# Designing a minibinder for a clathrin/coatomer adaptor domain

The target is a eukaryotic clathrin/coatomer adaptor adaptin-like N-terminal domain-containing protein.

Target sequence: MYDFIDSCLRHKNEMVIYEAASTIVSLKCVTPKELSSAVNVLQLFISSPKPVLRYAAVRTLNKVAIQYPAAVTACNVDLETLITDSNRSIATLAITTLLKTGNEAGVDRLMKQISSFLSEISDQFKTVVVDAIKSLCQKFPRKHTVLMTFLSNMLREEGGYEINN

Starting binder: DRSLFADFAEFSEDTEETDEFFKDHYAGKFVVKKLLGGEKALKKIYKEAEEDHDKFNYNIDKKEFLEYLKSLANQ

Predicted structure:
């Protein structure tokens, strides 16, 4: 069963490689080793010169981070490079993924990185970022002031998005 | 759940990149999925490709593209 899919992780075609990784992470009974193999492939695509591969990787890692945030934490350094991506969808997915996988110690740095790109994020994606930050406030109460200051600055700087406190 | 192609096509402004991605996306699905789901899974992927082609009205000849996907399934 997994031998064929695992062999596809080493295929010559990048979209076959991606699809194999995406299939593995979607399996109900994925083993830690299989999950790690798929995540390692997606991690390599984060640095791809092709925007479609960066998008495919970060989109899939965002979904993986919902169930297996610890498995995605290894990609955090690479995901941080996507915050400055010229494609706003890629940057937003990188931000929201890091908000799911980030630890308490890294919150301050992450907020600084995000604040540099607030004006480039569309109103639709600002709502997604706001929701993710609200979740962080609940997860790390000691960081409440830093996170609420960031949210307050977002409200003042740009208009036209929905915020739910 | 929306397909990766549909998500990327919604945000991309480059039609040539989107056309190339459409082909590669469904080629990857056909290669990987032929083992897992047999003919039923391939028919589902084939129908999804038809719907995306019709919905987004890309430059790719529908008949030529579908013949390409069938050739990959025979490998």
């Amino acid at each position: 069963m997994y031998d064929f899919i695992d062999s596809c992780l080493r295929h010559k075609n990048e979209m076959v490689i991606y699809e194999a990784a995406s299939t593995i992470v979607s399996l109900k009974c994925v083993t830690p080793k299989e999950l790690s193999s798929a995540v390692n492939v997606l991690q390599l695509f984060i640095s791809s010169p092709k925007p479609v591969l960066r998008y495919a990787a970060v989109r899939t890692l965002n979904k993986v981070a919902i169930q297996y945030p610890a498995a995605v934490t290894a990609c955090n350094v690479d995901l941080e490079t996507l915050i400055t991506d010229s494609n706003r969808s890629i940057a937003t997915l990188a931000i929201t993924t890091l908000l799911k996988t980030g630890n308490e110690a890294g919150v301050d740095r992450l907020m600084k990185q995000i604040s540099s790109f607030l004006s480039e994020i569309s109103d639709q994606f600002k709502t997604v970022v706001v929701d993710a930050i609200k979740s962080l406030c609940q997860k790390f109460p000691r960081k409440h002031t830093v996170l609420m200051t960031f949210l307050s600055n977002m409200l003042r700087e740009e208009g036209g998005y929905e915020i739910n406190n | 759940d929306r397909s990766l192609f549909a998500d990327f096509a919604e945000f991309s402004e480059d039609t040539e990149e989107t056309d190339e991605f459409f082909k590669d996306h469904y080629a990857g699905k056909f290669v990987v999925k032929k083992l897992l789901g047999g003919e039923k899974a391939l028919k589902k992927i084939y129908k999804e490709a038809e719907e995306d082609h019709d919905k987004f009205n890309y430059n790719i000849d529908k008949k030529e593209f579908l013949e390409y996907l069938k050739s990959l399934a025979n490998q």

All structures and effects on binding here are computed, not measured, with each outcome resting on how a model scores the predicted interface.

## The binder's second helix

What does L35P do, late in the binder's helix 2? Its predicted effect is negative, so the starting design remains the parent. Neither sequence settles into a reliable pose, and contacts cannot explain the difference. Proline lacks the backbone NH that a helix uses for hydrogen bonding, which may matter here.

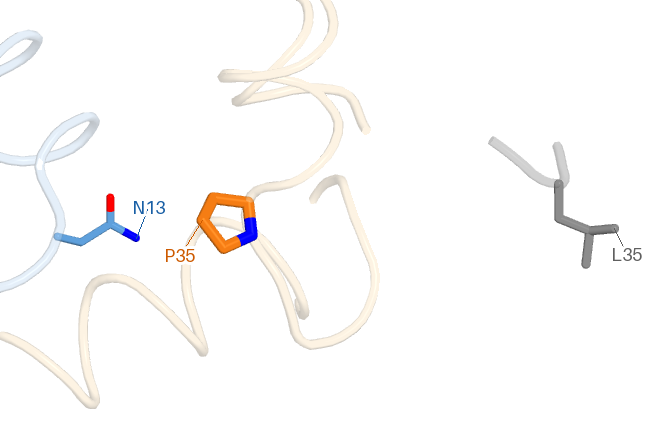
L35P near target N13, with the old binder laid onto the new pose; in the close-ups, old side chains are gray, new ones orange and target residues blue. Each close-up shows one of several predicted models, with close polar atoms joined by dashes; the text counts only contacts that most of the models share.

How does H25Y, earlier in the same helix, compare? It is predicted to be beneficial and becomes the parent. The binder now has a defined pose, with Y25 against target M15. A larger, less polar ring plausibly makes a better partner for methionine's flexible, hydrophobic side chain.

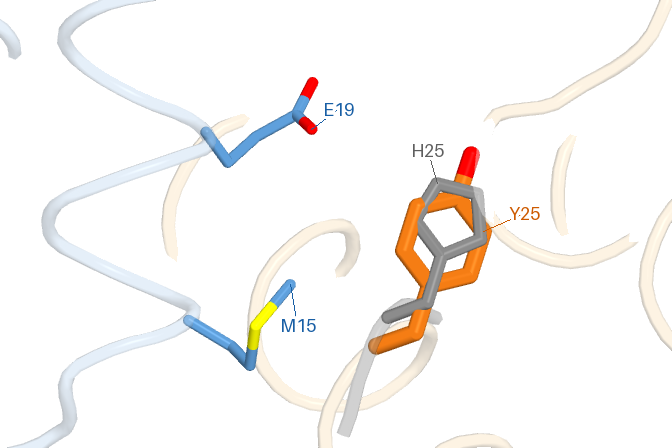
H25Y with target M15 and E19.

## Helix 1 and the middle of helix 2

What happens with D7N/F11Y in helix 1, together with F21W in helix 2? This variant is inferior by the score, and its pose becomes uncertain. In the parent, D7 lies against target Y55 and forms a salt bridge with target R59. F11 meets target Y55 and N87, while F21 covers target M15 and V52. Removing the charge or enlarging either ring could be responsible.

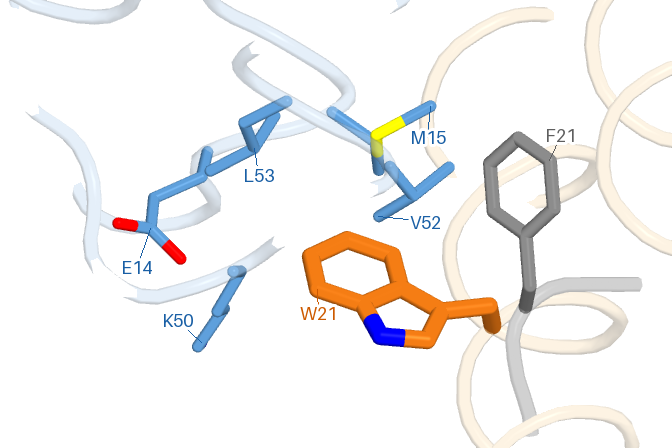
F21W with target E14, M15, K50, V52 and L53.

How does the binder respond to L4F/D7G in helix 1 plus K29L in helix 2? The combination is predicted to be damaging, again leaving no dependable pose. The parent's L4 nestles among target Y18, Y55, A56 and R59, where a rigid ring may fit poorly. Glycine at 7 removes the acid paired with target R59 and tends to loosen a helix. K29, which rests on target E19, loses its charge too, so no single cause emerges.

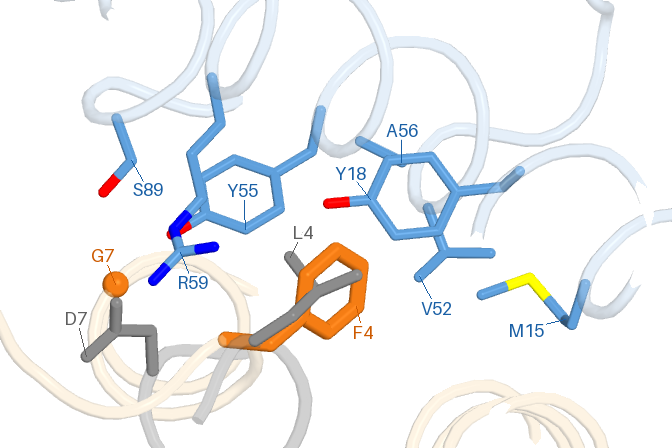
L4F and D7G with target M15, Y18, V52, Y55, A56, R59 and S89.

What about D7E, paired with L72V in helix 4? The predicted effect is positive, and both changes enter the parent. E7 keeps the salt bridge to target R59 and the contact with target Y55, while adding a hydrogen bond to Y55 and packing against R59. Neither residue at binder position 72 touches the target consistently. Glutamate's extra reach is the likelier explanation, although it is not tested alone.

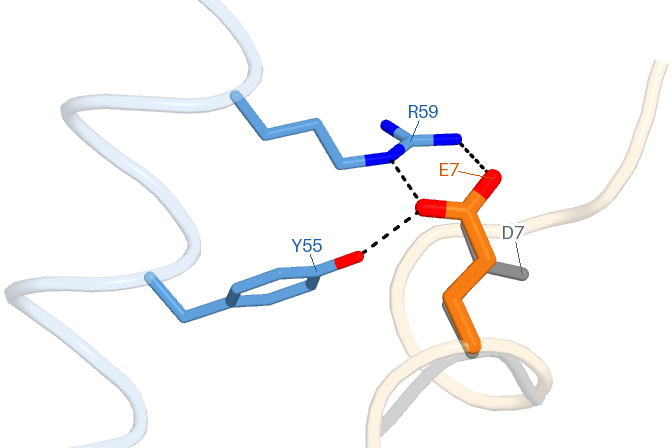
D7E with target Y55 and R59.

What follows from D24Y, in the middle of helix 2? It is predicted to be strongly deleterious. The parent's D24 sits against target M15, whereas the tyrosine variant has no trustworthy pose. The ring may be too bulky for this spot, or the aspartate's polar group may be needed.

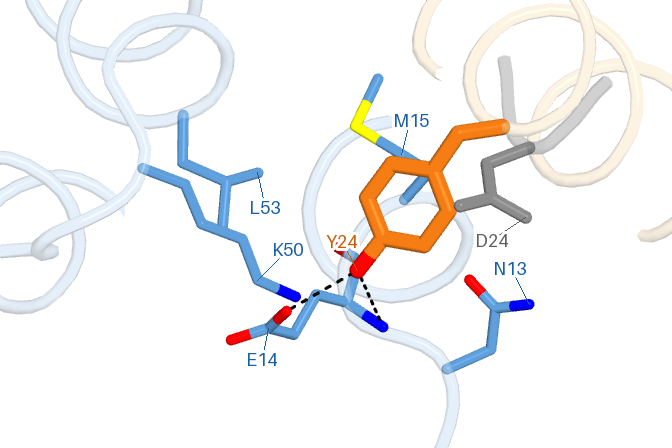
D24Y with target N13, E14, M15, K50 and L53.

How does F8Y/D24S/G38F fare, spanning helix 1, helix 2 and the loop beyond? It is inferior to the parent by the score. Y8 adds target P51 to the V52 and Y55 that F8 touches. S24 stays on target M15, and F38 only grazes target M1. Binder E17 gains target V52, while E7 stops packing on target R59. These mixed shifts do not single out a harmful change.

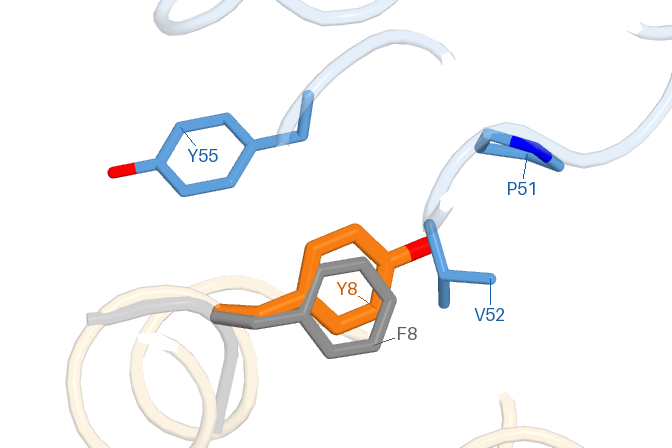
F8Y with target P51, V52 and Y55.

## The ends of the two helices and nearby positions

What is the effect of L35G near the end of helix 2? It is predicted to be advantageous and is carried forward. L35 rests on target F4, which G35 hardly reaches, and binder V32 loses its contact with target A20. The contacts therefore do not explain the gain. Removing the side chain may let the helix settle more comfortably against the target.

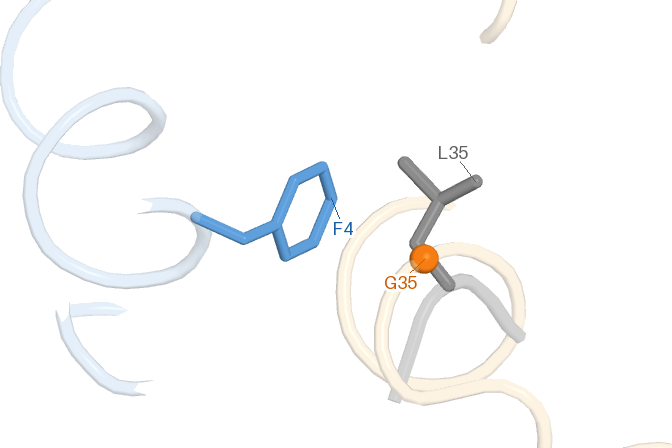
L35G with target F4.

Does S3N, in the loop before helix 1, make a difference? Its predicted effect is negative. Serine and asparagine both just brush target R59, and binder E17 picks up a contact with target P51. None of this accounts for the decline, though serine often caps the start of a helix and might do so better here.

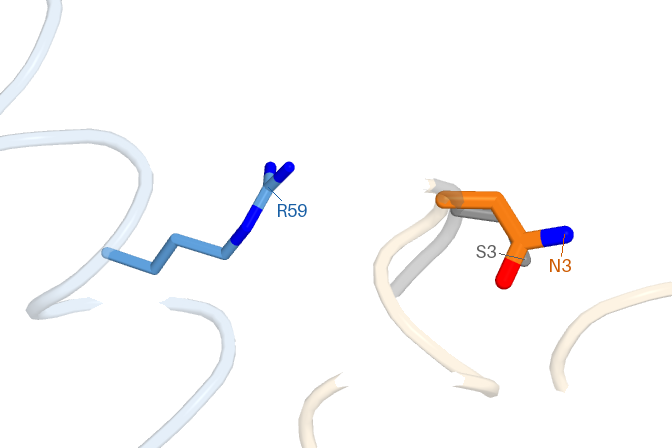
S3N with target R59.

What comes of G28A in helix 2, combined with V72L in helix 4? The pair is predicted to be deleterious. G28 only skims target M15, V16 and E19, whereas A28 presses on M15 and V16. In the current parent, V72 reaches target N13, a contact that L72 lacks. The added methyl group may hold helix 2 away from the surface, but the loss at position 72 could matter as well.

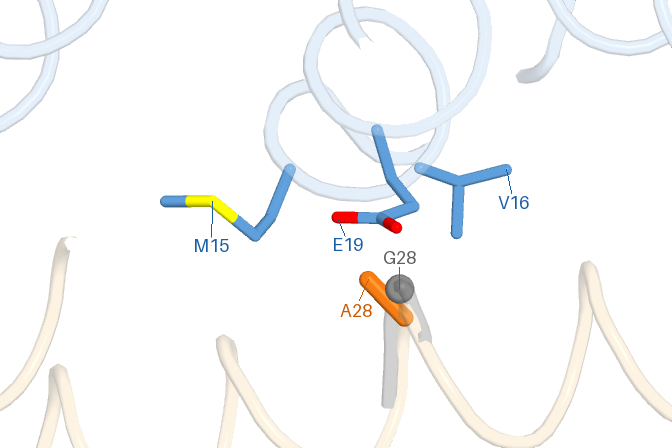
G28A with target M15, V16 and E19.

Where does F8L in helix 1, with D24I/L36M in helix 2, leave the design? The variant is far inferior by the score. L8 touches target V52 and Y55, where this parent's F8 touches only V52. M36 keeps the leucine's contacts with target M1 and I5 and adds T23. I24 still meets target M15 but cannot make the hydrogen bond that D24 forms with target N13. That lost bond is a plausible cause, though the three changes cannot be separated.

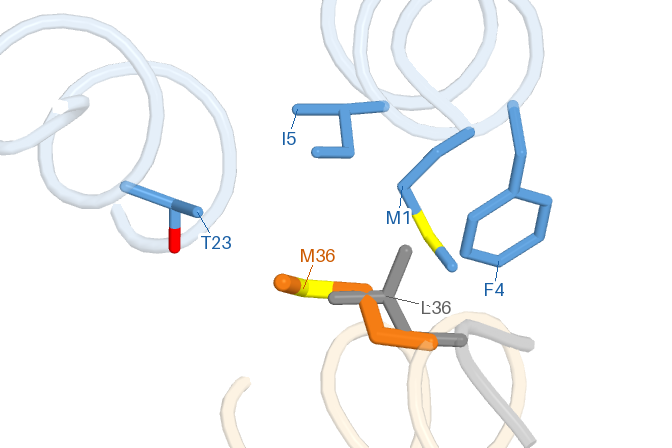
L36M with target M1, F4, I5 and T23.

What does G35I do at the end of helix 2? It is predicted to be damaging. Isoleucine restores packing on target F4, binder V32 regains target A20, and binder K33 forms a salt bridge with target E19 and a hydrogen bond with target T23. These added contacts do not explain the result. Glycine has now outscored both leucine and isoleucine, suggesting that bulk here is unhelpful even when it reaches the target.

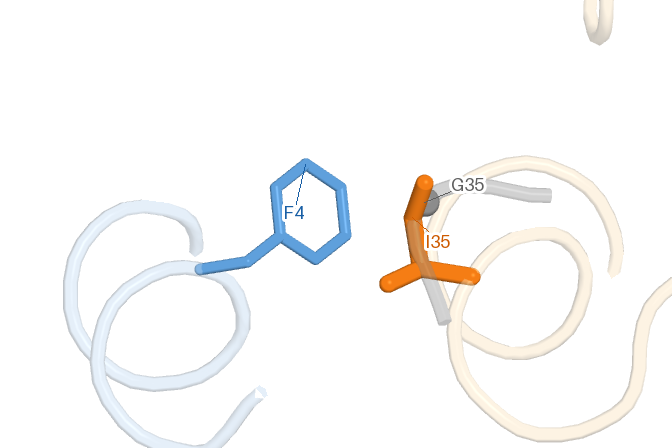
G35I with target F4.

## The two helical faces and the loop after helix 2

How does F8Y in helix 1 behave alongside K29L/K33H in helix 2? This variant is superior by the score and becomes the parent. Y8 spreads across target P51, V52 and Y55, where F8 meets only V52. L29 stays against target E19 but gives up the lysine's salt bridge. H33 packs on and hydrogen-bonds to that glutamate, which K33 scarcely touches. Binder E17 gains target V52, while R2 loses a backbone hydrogen bond to target R59 and E7 no longer packs against it.

The broader aromatic contact and the new bond may outweigh the losses. Both F8Y and K29L also occur in lower-scoring variants, so credit belongs to the combination.

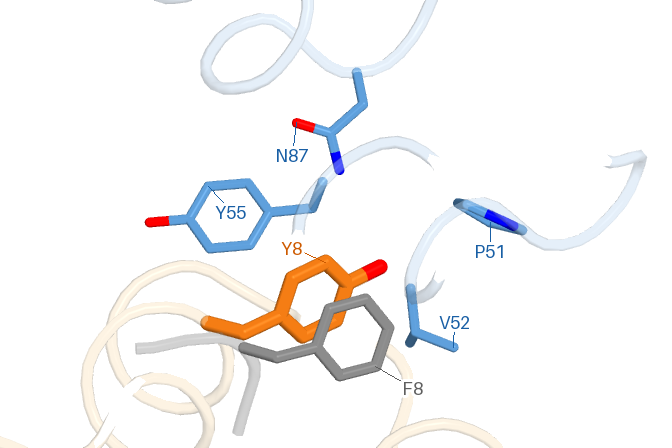
F8Y with target P51, V52, Y55 and N87.

What happens when E7Y/Y8M alters two neighbours in helix 1? The predicted effect is strongly negative. Y7 touches target V52, Y55 and N87 and hydrogen-bonds to N87, but the glutamate's salt bridge with target R59 and hydrogen bond with Y55 are gone. M8 keeps only target V52. Binder L4 also leaves target R59, and F11 loses target Y55 and S89. Together, the changes appear to unseat helix 1.

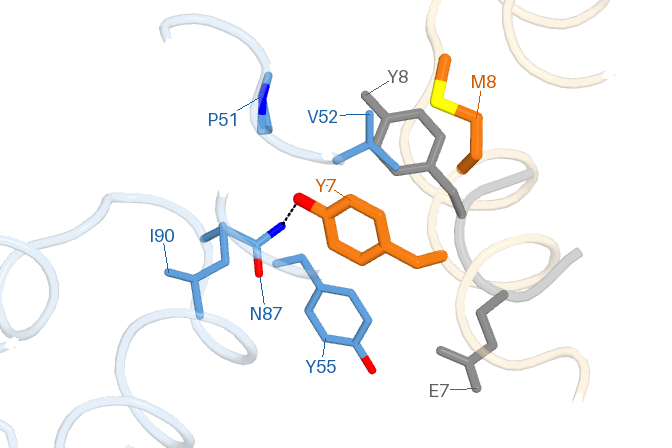
E7Y and Y8M with target P51, V52, Y55, N87 and I90, with the old binder laid onto the new pose.

What does D24S/G38F, in helix 2 and the following loop, do to this parent? It is predicted to be highly damaging. S24 touches target M15 as D24 does, and position 38 still has no lasting target contact. Binder D1 gains a salt bridge with target K63, and R2 recovers its backbone bond to target R59. However, binder L36 comes away from target F4 and I5, and E17 from target V52. The end of helix 2 seems to shift, and either change could cause that.

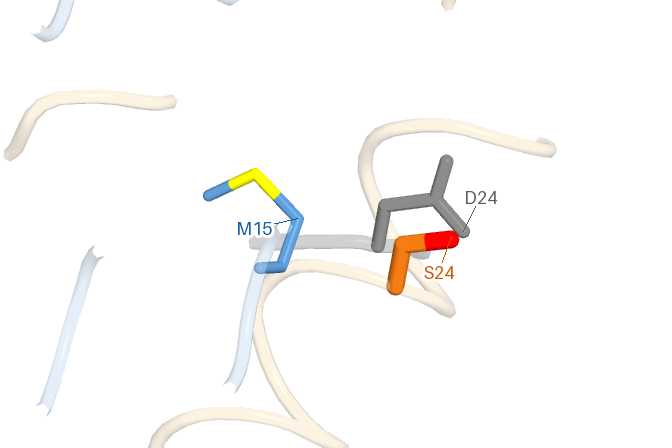
D24S with target M15.

And if G38F is paired with F11I in helix 1? The result is inferior by the score. I11 keeps the phenylalanine's contacts with target Y55 and S89, while F38 finds no stable partner. Binder R2 and E7 regain their lost contacts with target R59, and E17 loses target V52. These small shifts offer no clear explanation.

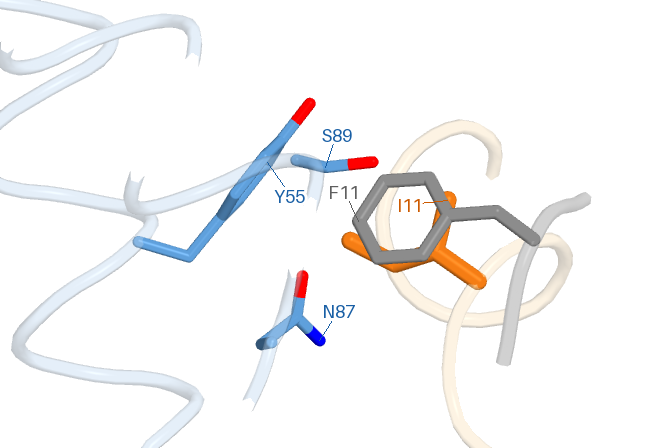
F11I with target Y55, N87 and S89.

What does the loop change G38F do alone? It is predicted to be strongly deleterious. Unlike the glycine, F38 lies against target H11, N13 and V16. Binder R2 and E7 again recover contacts with target R59, and D24 hydrogen-bonds to target N13, but L36 loses target F4 and E17 loses target V52.

All four variants containing F38 score below their parents, wherever the ring points. This suggests that the loop needs glycine's backbone freedom. It also means that the decline with D24S/G38F need not come from the serine.

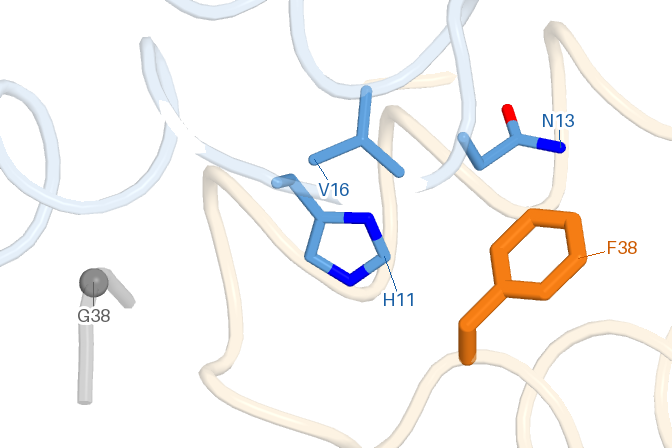
G38F with target H11, N13 and V16, with the old binder laid onto the new pose.

## The interface as a whole

The best design is the F8Y/K29L/K33H variant, which carries D7E/F8Y/H25Y/K29L/K33H/L35G/L72V relative to the start. It is far superior to the starting design by the score, and its interface is predicted with confidence.

Final binder: DRSLFAEYAEFSEDTEETDEFFKDYYAGLFVVHKGLGGEKALKKIYKEAEEDHDKFNYNIDKKEFLEYLKSVANQ

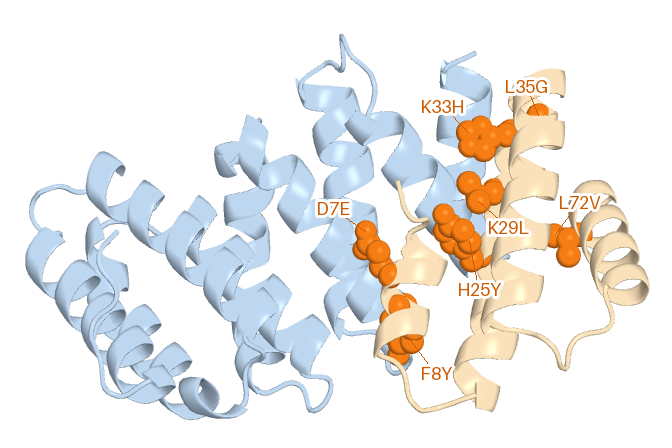
The final complex, with the target pale blue, the binder pale orange and the side chains that differ from the start as orange spheres.

On binder helix 1, the predictions favor a hydrophobic face with one well-placed acid. L4 fits among target Y18, Y55, A56 and R59, and E7 links target Y55 and R59. The ring of Y8 covers target P51, V52 and Y55, while that of F11 meets target Y55 and S89. Every variant without an acid at 7 scores lower, although each carries other changes.

On binder helix 2, they favor aromatic F21 and Y25, plus the small acid D24, around target M15. F21 and E17 also touch target V52. Further along, V31 meets target V16, and L29, V32 and a hydrogen-bonding H33 surround target E19. L36 supplies aliphatic packing on target M1, F4 and I5. Several of these positions are never varied alone, so their preferences remain tentative.

The predictions also favor glycine at binder positions 35 and 38, and possibly 28, with serine rather than asparagine at 3. They argue against tyrosine at 24, bulky side chains at 35 and phenylalanine at 38. Against this target, extra contacts alone are a poor guide to predicted binding.